Student: The target is a winged helix-turn-helix transcriptional regulator from Candidatus Bathyarchaeota archaeon.

Target sequence: MEKMSETKVDILELLWVNDGPLNSKQIVDKLGLKPRAANMHLMGLVKNGFIAKNVDNEYTITPSGRVALGFPATDEKLARKILSKTLKEKAFYFYKGIGQPTGITADSLNDFCEKLKTLDTKIIEFHTERGDFEAWVSSLGDLELAKRLKVIRGTNLSGELLRKKTYESVKSRCEELSKAK

Starting minibinder sequence: MKVSKDMSDEELLEFFRKLRPILIKELKEDPKKFEEELEEVLKEMTLEQIKEFKEFILYILKLVEDEKLFKRIFKLRRRVRIYYKAALQERANQ

Structure prediction before any mutation:
Amino acid sequence: MEKMSETKVDILELLWVNDGPLNSKQIVDKLGLKPRAANMHLMGLVKNGFIAKNVDNEYTITPSGRVALGFPATDEKLARKILSKTLKEKAFYFYKGIGQPTGITADSLNDFCEKLKTLDTKIIEFHTERGDFEAWVSSLGDLELAKRLKVIRGTNLSGELLRKKTYESVKSRCEELSKAK
Amino acid sequence: MKVSKDMSDEELLEFFRKLRPILIKELKEDPKKFEEELEEVLKEMTLEQIKEFKEFILYILKLVEDEKLFKRIFKLRRRVRIYYKAALQERANQ
């Protein structure tokens, strides 16, 4: 049983925060590693199943790697529940402000992701400020996405940057959940 | 700004919401001063607060697009992680 070096933890954390794969040169540059040392760590992480290497020699974190960082596993059954279409009474209802419904709803996490692309940013700001988005995804059973959205609420983002970060977080999570085993 | 031992997750998030502009400014302008102040802040925190802080920094890194700022915040994350491991050993010895 091998204990994980600080450099291996650095690599796992980098791959967890990055939206998409990184090749060894990007990892070396972002972490300030010596290339030979970086390659040795990457080989060990692949061997232990904490990262995967694709055909383009790029690396991504695996579910096992995420657990090694201390994030809870989301099994296939829970992922399917989270991605499922809701009943109408459990759908998300978008408002412009208190007492000002838009008539727009989302009845699934994927539907919610699509609506974020085009909603008026004032709607996104209104619900973000109130914590409505994280509460709704928590009700779907997705505590990890709820935490990501809660962190976004804790920033001072507004306008199109807020939309972008909210959309990217939800899209990334939908992709993770669709790949859960 | 000080972190209290009794802070809830919501209070800790509010603390970092206020701290983010200050951290960005100091990381850009006076990294040495920031590093000295970080250690003083960490000394005032419980082990649970340090654990939550290091995890929170990781979530912030998902949001950072500026590469120079990303590298500085990632170094911060690594410093807090290492401090946390040392603090755990000190507690085990007491």
């Amino acid at each position: 049983m091998e204990k994980m070096s600080e450099t291996k933890v650095d690599i796992l954390e980098l791959l967890w925060v990055n939206d998409g794969p990184l090749n060894s040169k990007q990892i070396v540059d972002k972490l300030g590693l010596k290339p030979r040392a970086a390659n040795m760590h990457l080989m060990g992480l692949v061997k232990n199943g904490f990262i995967a290497k694709n055909v383009d020699n790029e690396y991504t974190i695996t579910p096992s790697g995420r657990v090694a960082l201390g994030f809870p596993a989301t099994d296939e059954k829970l992922a399917r529940k989270i991605l499922s279409k809701t009943l109408k009474e459990k759908a998300f209802y978008f408002y412009k402000g208190i007492g000002q419904p838009t008539g727009i709803t989302a009845d699934s996490l994927n539907d919610f992701c699509e609506k974020l692309k085009t909603l008026d940013t004032k709607i996104i700001e209104f619900h973000t400020e109130r914590g409505d988005f994280e509460a709704w995804v928590s009700s779907l059973g997705d505590l990890e996405l709820a935490k990501r959205l809660k962190v976004i609420r804790g920033t001072n983002l507004s306008g199109e940057l807020l939309r972008k970060k909210t959309y990217e977080s939800v899209k990334s999570r939908c992709e993770e959940l669709s790949k859960a085993k | 700004m000080k972190v209290s031992k009794d802070m809830s997750d919501e209070e800790l998030l509010e603390f970092f919401r206020k701290l983010r502009p200050i951290l960005i400014k100091e990381l850009k302008e006076d990294p040495k001063k920031f590093e000295e102040e970080l250690e003083e802040v960490l000394k005032e925190m419980t082990l649970e607060q340090i654990k939550e802080f290091k995890e929170f920094i990781l979530y912030i890194l998902k949001l950072v697009e500026d590469e120079k700022l990303f590298k500085r915040i990632f170094k911060l994350r690594r410093r807090v992680r290492i401090y946390y491991k040392a603090a755990l050993q000190e507690r085990a010895n007491q």

Tutor: Every structure and every effect on binding here comes from computation rather than experiment.

Student: What's the predicted binding outcome of mutating the binder's Lys54 to His, Lys62 to Arg and Arg78 to Lys? Lys54 has no steady partner, Lys62 touches target Trp16 and Val17, and Arg78 pairs with target Asp10.

Tutor: A predicted improvement, so all three carry forward. His54 hydrogen-bonds to target Glu13. Arg62 keeps lysine's hydrogen bond to the target's Trp16 backbone and adds a salt bridge to Asp19, while Lys78 still pairs with Asp10. The added polar contacts may help, but no mutation can be credited alone.

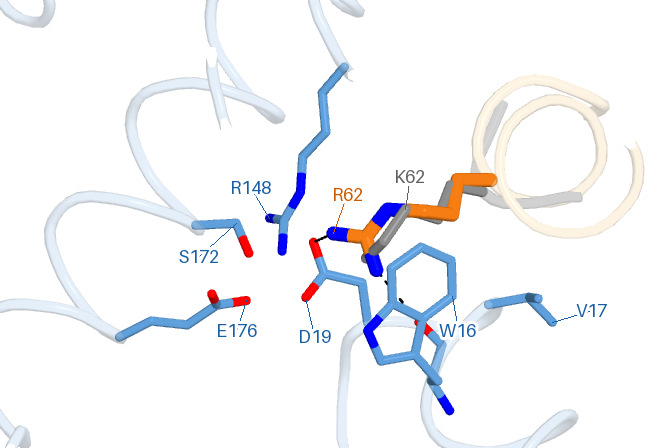
Binder Lys62 to Arg, with the old side chain gray, the new one orange, and target residues including Trp16, Val17 and Asp19 blue. These views use one predicted model apiece and draw its polar contacts as dashes; the discussion ignores those that don't recur across predictions.

Student: Is a variant with Glu10 to Asp, Arg20 to Asp and Glu65 to Ile expected to keep, gain or lose binding? Glu10 grazes target Lys150 and Arg153, Arg20 contacts target Gly154 and Thr155, and Glu65 pairs with target Lys164 and Lys165.

Tutor: Likely to keep it, and the mutations are set aside. Asp10 pairs with target Lys150, Asp20 loses contact, and Ile65 rests against target Leu161 and Lys165. Gains and losses may cancel.

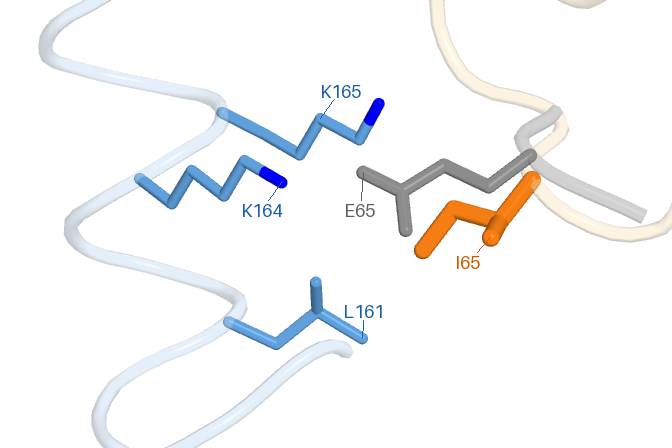
Binder Glu65 to Ile, beside target Leu161, Lys164 and Lys165.

Student: Is a variant with Arg62 to Lys and Arg77 to Ser predicted to bind less well than the best design so far? Arg62 pairs with target Asp19, and Arg77 with target Asp10 and Glu13.

Tutor: No, about as well in the prediction, and neither is kept. Those salt bridges vanish, but Lys62 retains the backbone hydrogen bond. The binder shifts and its first helix gains contacts with target Lys150 and Arg153, perhaps compensating.

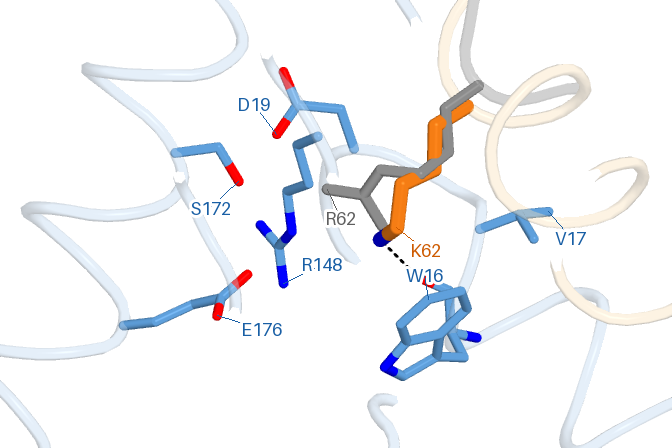
Binder Arg62 to Lys, near target Trp16, Val17 and Asp19.

Student: What comes of Phe56 to Lys, Arg62 to Pro and Arg81 to Met? Phe56 touches target Val151, Arg62 holds target Trp16 and Asp19, and Arg81 pairs with target Glu6, Asp10 and Glu13.

Tutor: A large predicted reduction, so the variant is dropped. Lys56 and Met81 have no steady partners, and Pro62 touches only target Val17. Proline may distort the binder's third helix, and methionine offers the acidic patch no charge.

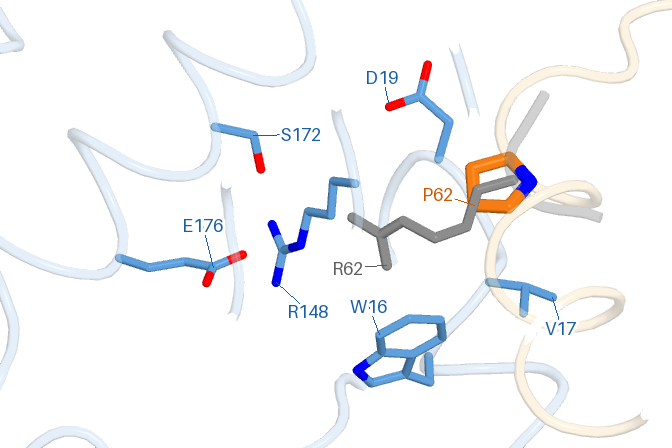
Binder Arg62 to Pro, near target Trp16, Val17 and Asp19.

Student: Is Leu13 to Ser with Glu65 to Lys expected to keep, gain or lose binding? Leu13 lies against target Lys150 and Val151, and Glu65, in a loop, pairs with target Lys164 and Lys165.

Tutor: It is expected to keep it, and neither is adopted. Ser13 only brushes target Lys150, and Lys65 faces like charges, while binder Leu63 gains a backbone hydrogen bond to target Lys165. The loop's salt bridges seem dispensable.

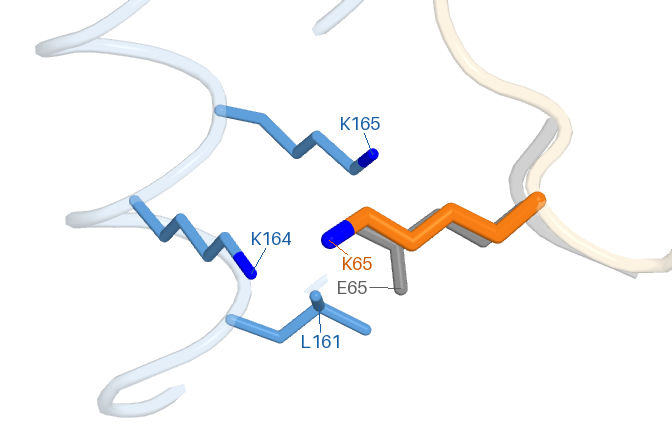
Binder Glu65 to Lys, beside target Leu161, Lys164 and Lys165.

Student: Do Arg62 to Tyr, Phe70 to Tyr and Phe74 to Val weaken modelled binding? Arg62 sits on target Trp16, Phe70 on target Leu14 and Val17, and Phe74 on target Leu14 and Leu31.

Tutor: Yes, predicted binding is far weaker, and they are discarded. The binder shifts, with Tyr62 moving over to target Val151, Ile152, Thr155 and Lys165. Tyr70 loses target Val17, and Val74 loses target Leu14. Losing the Trp16 hydrogen bond and some hydrophobic cover may both contribute.

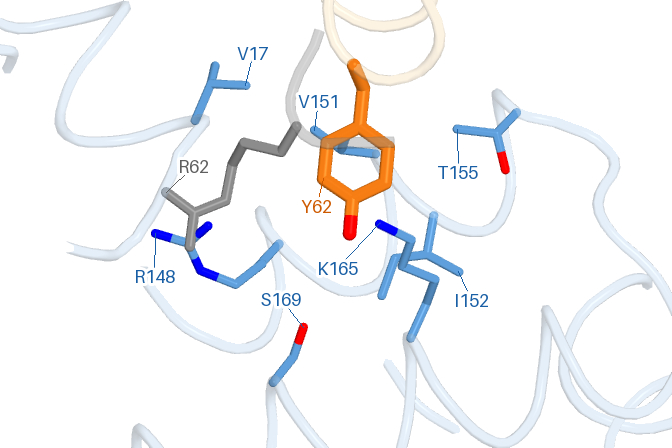
Binder Arg62 to Tyr, with target Val17, Val151, Ile152, Thr155 and Lys165.

Student: What's the outcome of Leu13 to Asn, Leu58 to Met and Arg62 to Gly? Leu13 touches target Lys150 and Val151, Leu58 nestles among target Glu13, Trp16, Val17 and Phe71, and Arg62 bonds to target Trp16.

Tutor: A large reduction in computed binding, so none stays. Asn13 and Gly62 make only glancing contacts, and Met58 misses target Phe71. Since serine seems tolerated at binder position 13, the other two mutations are likelier causes.

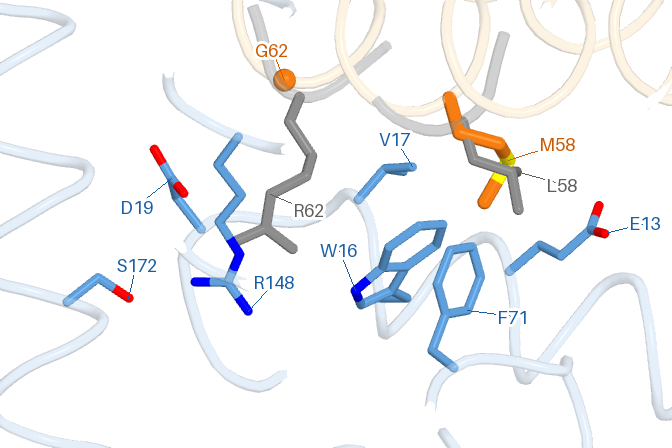
Binder Arg62 to Gly and Leu58 to Met, with target Glu13, Trp16, Val17 and Phe71.

Student: Would Asp9 to Val, Arg62 to His and Leu63 to Lys be expected to keep, gain or lose binding? Asp9 grazes target Lys150, Arg62 holds target Trp16 and Asp19, and Leu63 rests on target Ile152 and Lys165.

Tutor: They are predicted to lose a great deal and are dropped. His62 hydrogen-bonds to the target backbone at Trp16 and Val17 but forms no salt bridge. Val9 and Lys63 lack steady contacts, and the binder shifts. Lysine probably suits the hydrophobic spot at target Ile152 poorly, though its effect isn't isolated.

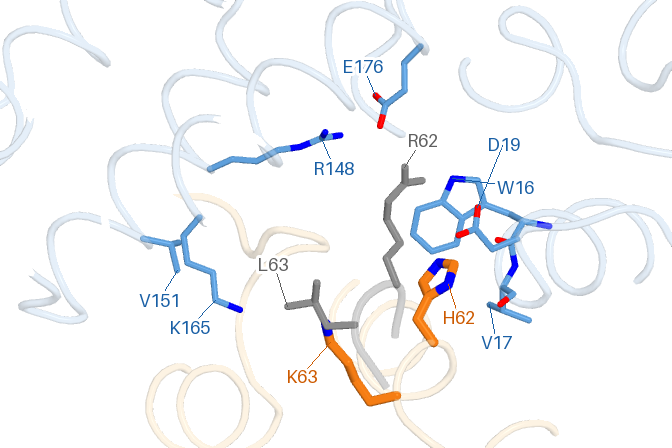
Binder Arg62 to His and Leu63 to Lys, with target Trp16, Val17, Val151 and Lys165.

Student: Is a variant with Asp9 to Phe, Glu55 to Tyr and Phe70 to Met predicted to bind less well? Asp9 skims target Lys150, Glu55 skims target Lys147, and Phe70 covers target Leu14 and Val17.

Tutor: No, modelled binding is similar, and the best design so far stands. Phe9 and Met70 have no steady partners, while Tyr55 hydrogen-bonds to the target backbone at Leu69 and Gly70 and leans on Phe71. That may offset the ring lost at binder position 70.

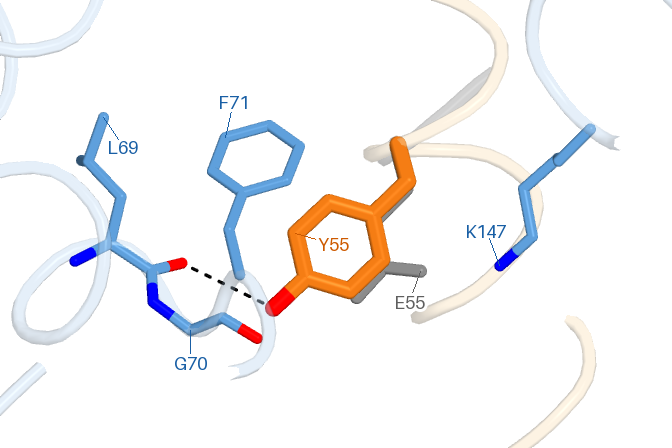
Binder Glu55 to Tyr, with target Leu69, Gly70, Phe71 and Lys147.

Student: What results from Leu58 to Phe with Arg62 to Lys? Both original residues touch target Trp16 and Val17, with Leu58 also reaching target Glu13 and Phe71.

Tutor: A large predicted reduction, so neither stays. Phe58 keeps leucine's neighbours, but Lys62 loses target Asp19, and binder His54 and Arg81 lose hydrogen bonds to target Glu13 and Glu6. Lys62 appears tolerated in an earlier variant, so the bulky ring probably crowds the interface.

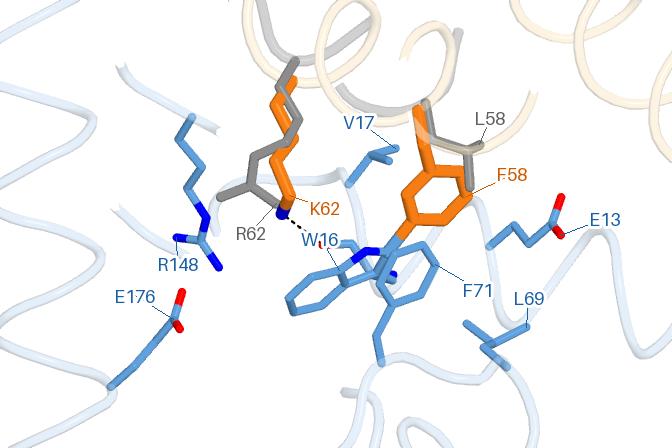
Binder Arg62 to Lys and Leu58 to Phe, with target Glu13, Trp16, Val17 and Phe71.

Student: Is computed binding kept, gained or lost with Leu13 to Ala, Leu58 to Ile and Phe70 to Met? Leu13 meets target Lys150 and Val151, Leu58 the target's Trp16 and Phe71 patch, and Phe70 target Leu14 and Val17.

Tutor: A heavy loss is expected, and the variant is dropped. Ala13 loses contact, Ile58 misses target Phe71, and Met70 only grazes target Lys30. Binder positions 13 and 70 tolerate change elsewhere, which suggests isoleucine's branching fits poorly, though the losses may add up.

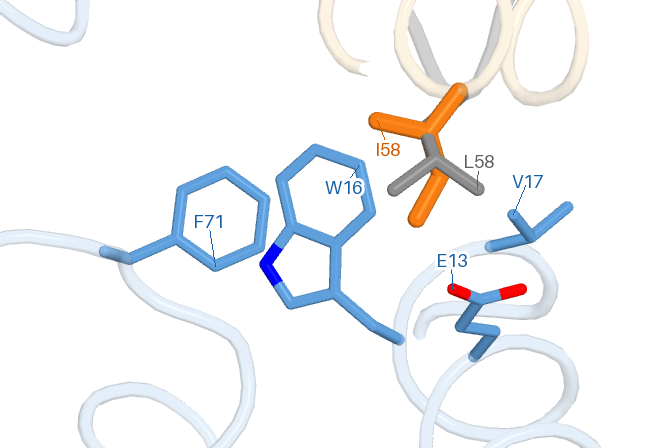
Binder Leu58 to Ile, among target Glu13, Trp16, Val17 and Phe71.

Student: Do Arg17 to Lys, Arg20 to Tyr and Tyr59 to Gly weaken modelled binding? Arg17 brushes target Gly154, and Arg20 bonds to that residue's backbone. Tyr59 touches target Trp16, Phe71, Lys147, Arg148 and Val151 and hydrogen-bonds to Glu144.

Tutor: No, the variant is predicted to bind better and becomes the best design so far. Lys17 pairs with target Glu129 and, like binder Leu13, settles against target Arg153 and Gly154. Tyr20 and Gly59 make little contact. Removing the ring at 59 might let the first helix sit closer, but the contacts don't fully explain the gain.

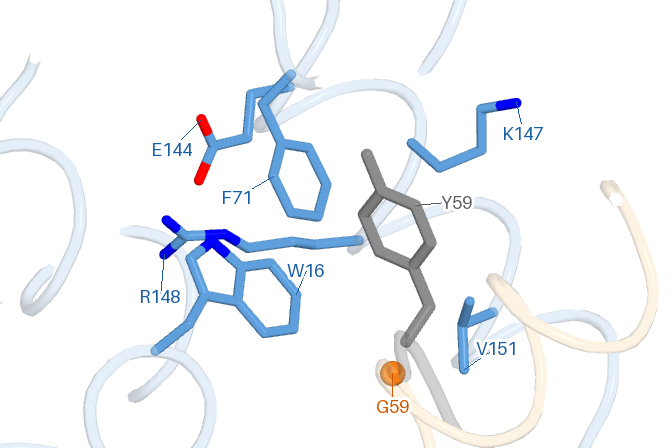
Binder Tyr59 to Gly, with target Trp16, Phe71, Glu144 and Val151.

Student: What's the outcome of Tyr20 to Gln, Glu65 to Asp and Arg77 to Leu? Tyr20 grazes target Thr155, Glu65 pairs with target Lys164 and Lys165, and Arg77 with target Asp10 and Glu13.

Tutor: No meaningful shift is predicted, and none is adopted. Gln20 loses contact, Asp65 pairs only with target Lys165, and Leu77 rests on target Glu13. Again, the lost salt bridges appear nonessential.

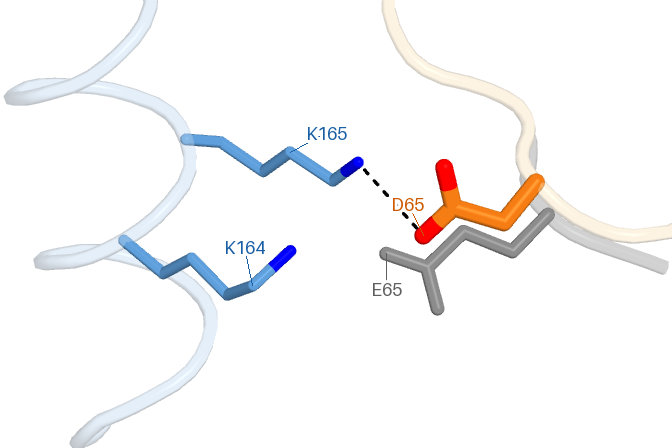
Binder Glu65 to Asp, beside target Lys164 and Lys165.

Student: Is Val41 to Ile with Phe56 to Tyr predicted to keep, gain or lose binding? Val41 has no steady target partner, and Phe56 lies on target Val151 and Gly154.

Tutor: A gain is expected, and both carry forward. Ile41 still makes no steady contact. Tyr56 preserves the ring's packing and adds a hydrogen bond to the target's Gly154 backbone. Its hydroxyl is the plausible cause, though Ile41 could help indirectly.

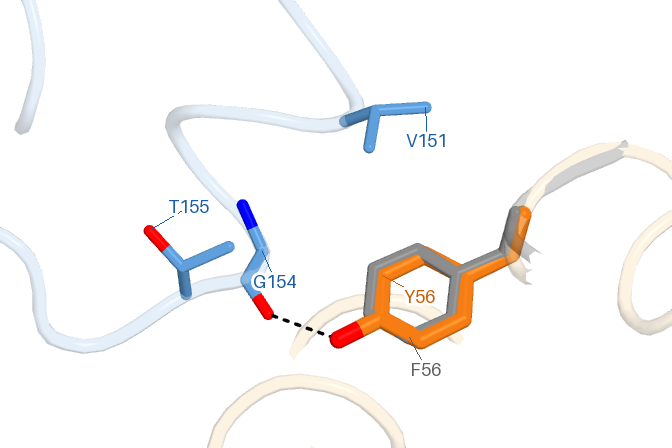
Binder Phe56 to Tyr, with target Val151, Gly154 and Thr155.

Student: Is a variant with Glu10 to Phe, Leu13 to Asp and Arg77 to Tyr expected to bind less well? Glu10 pairs with target Arg153, Leu13 touches target Lys150, Arg153 and Gly154, and Arg77 pairs with target Asp10 and Glu13.

Tutor: Yes, less well by prediction, so it is dropped. Phe10 loses contact, Asp13 takes over the salt bridge to target Arg153, and Tyr77 hydrogen-bonds to target Glu13 while binder His54 stops doing so. These exchanges probably fail to repay the lost packing and charge pairs.

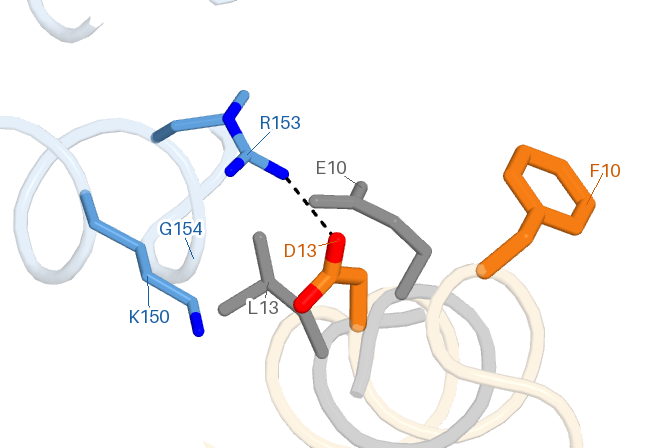
Binder Leu13 to Asp and Glu10 to Phe, with target Lys150, Arg153 and Gly154.

Student: What comes of Leu61 to Phe, Lys78 to Leu and Arg81 to His? Leu61 touches target Val17, Lys78 pairs with target Asp10, and Arg81 with target Glu6, Asp10 and Glu13.

Tutor: A large predicted reduction, and none is kept. The binder cannot be placed reliably, so its new contacts are unknown. Removing positive charge opposite the acidic patch is one possible cause, and crowding by Phe61 another.

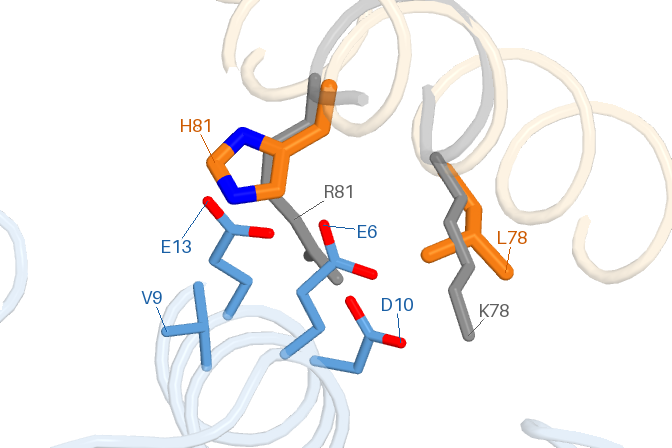
Binder Arg81 to His and Lys78 to Leu, with target Glu6, Val9, Asp10 and Glu13.

Student: Which design is best overall?

Tutor: The one carrying Arg17 to Lys, Arg20 to Tyr, Val41 to Ile, Lys54 to His, Phe56 to Tyr, Tyr59 to Gly, Lys62 to Arg and Arg78 to Lys. Its interface is confidently modelled, and its predicted binding is far better than the starting design's.

Final sequence: MKVSKDMSDEELLEFFKKLYPILIKELKEDPKKFEEELEEILKEMTLEQIKEFHEYILGILRLVEDEKLFKRIFKLRKRVRIYYKAALQERANQ

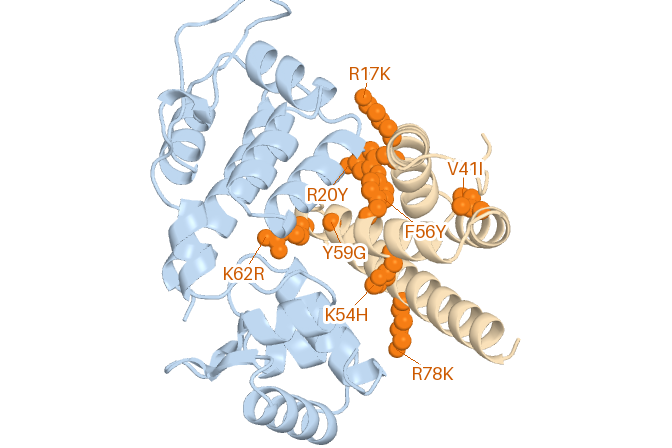
The final complex, with the target pale blue, the binder pale orange and side chains that differ from the start as orange spheres.

Student: What does this target want from a binder?

Tutor: Because the mutations come in groups, each position's role is an inference. On the binder's third helix, the predictions favor leucine at 58 against target Glu13 and Trp16, and arginine or lysine at 62 reaching the Trp16 backbone. They also favor leucines at 61 and 63 on target Val17 and Ile152, and hydrogen bonds from His54 and Tyr56 to target Glu13 and Gly154. On the fourth helix, they favor positive charge at 78 and 81, facing the target's acidic Glu6, Asp10 and Glu13.

Binder positions 65 and 77 look more forgiving, and 59 needs no large side chain. The predictions argue against reshaping Leu58, putting lysine at 56 or 63, or removing the positive charge at 62 or 81.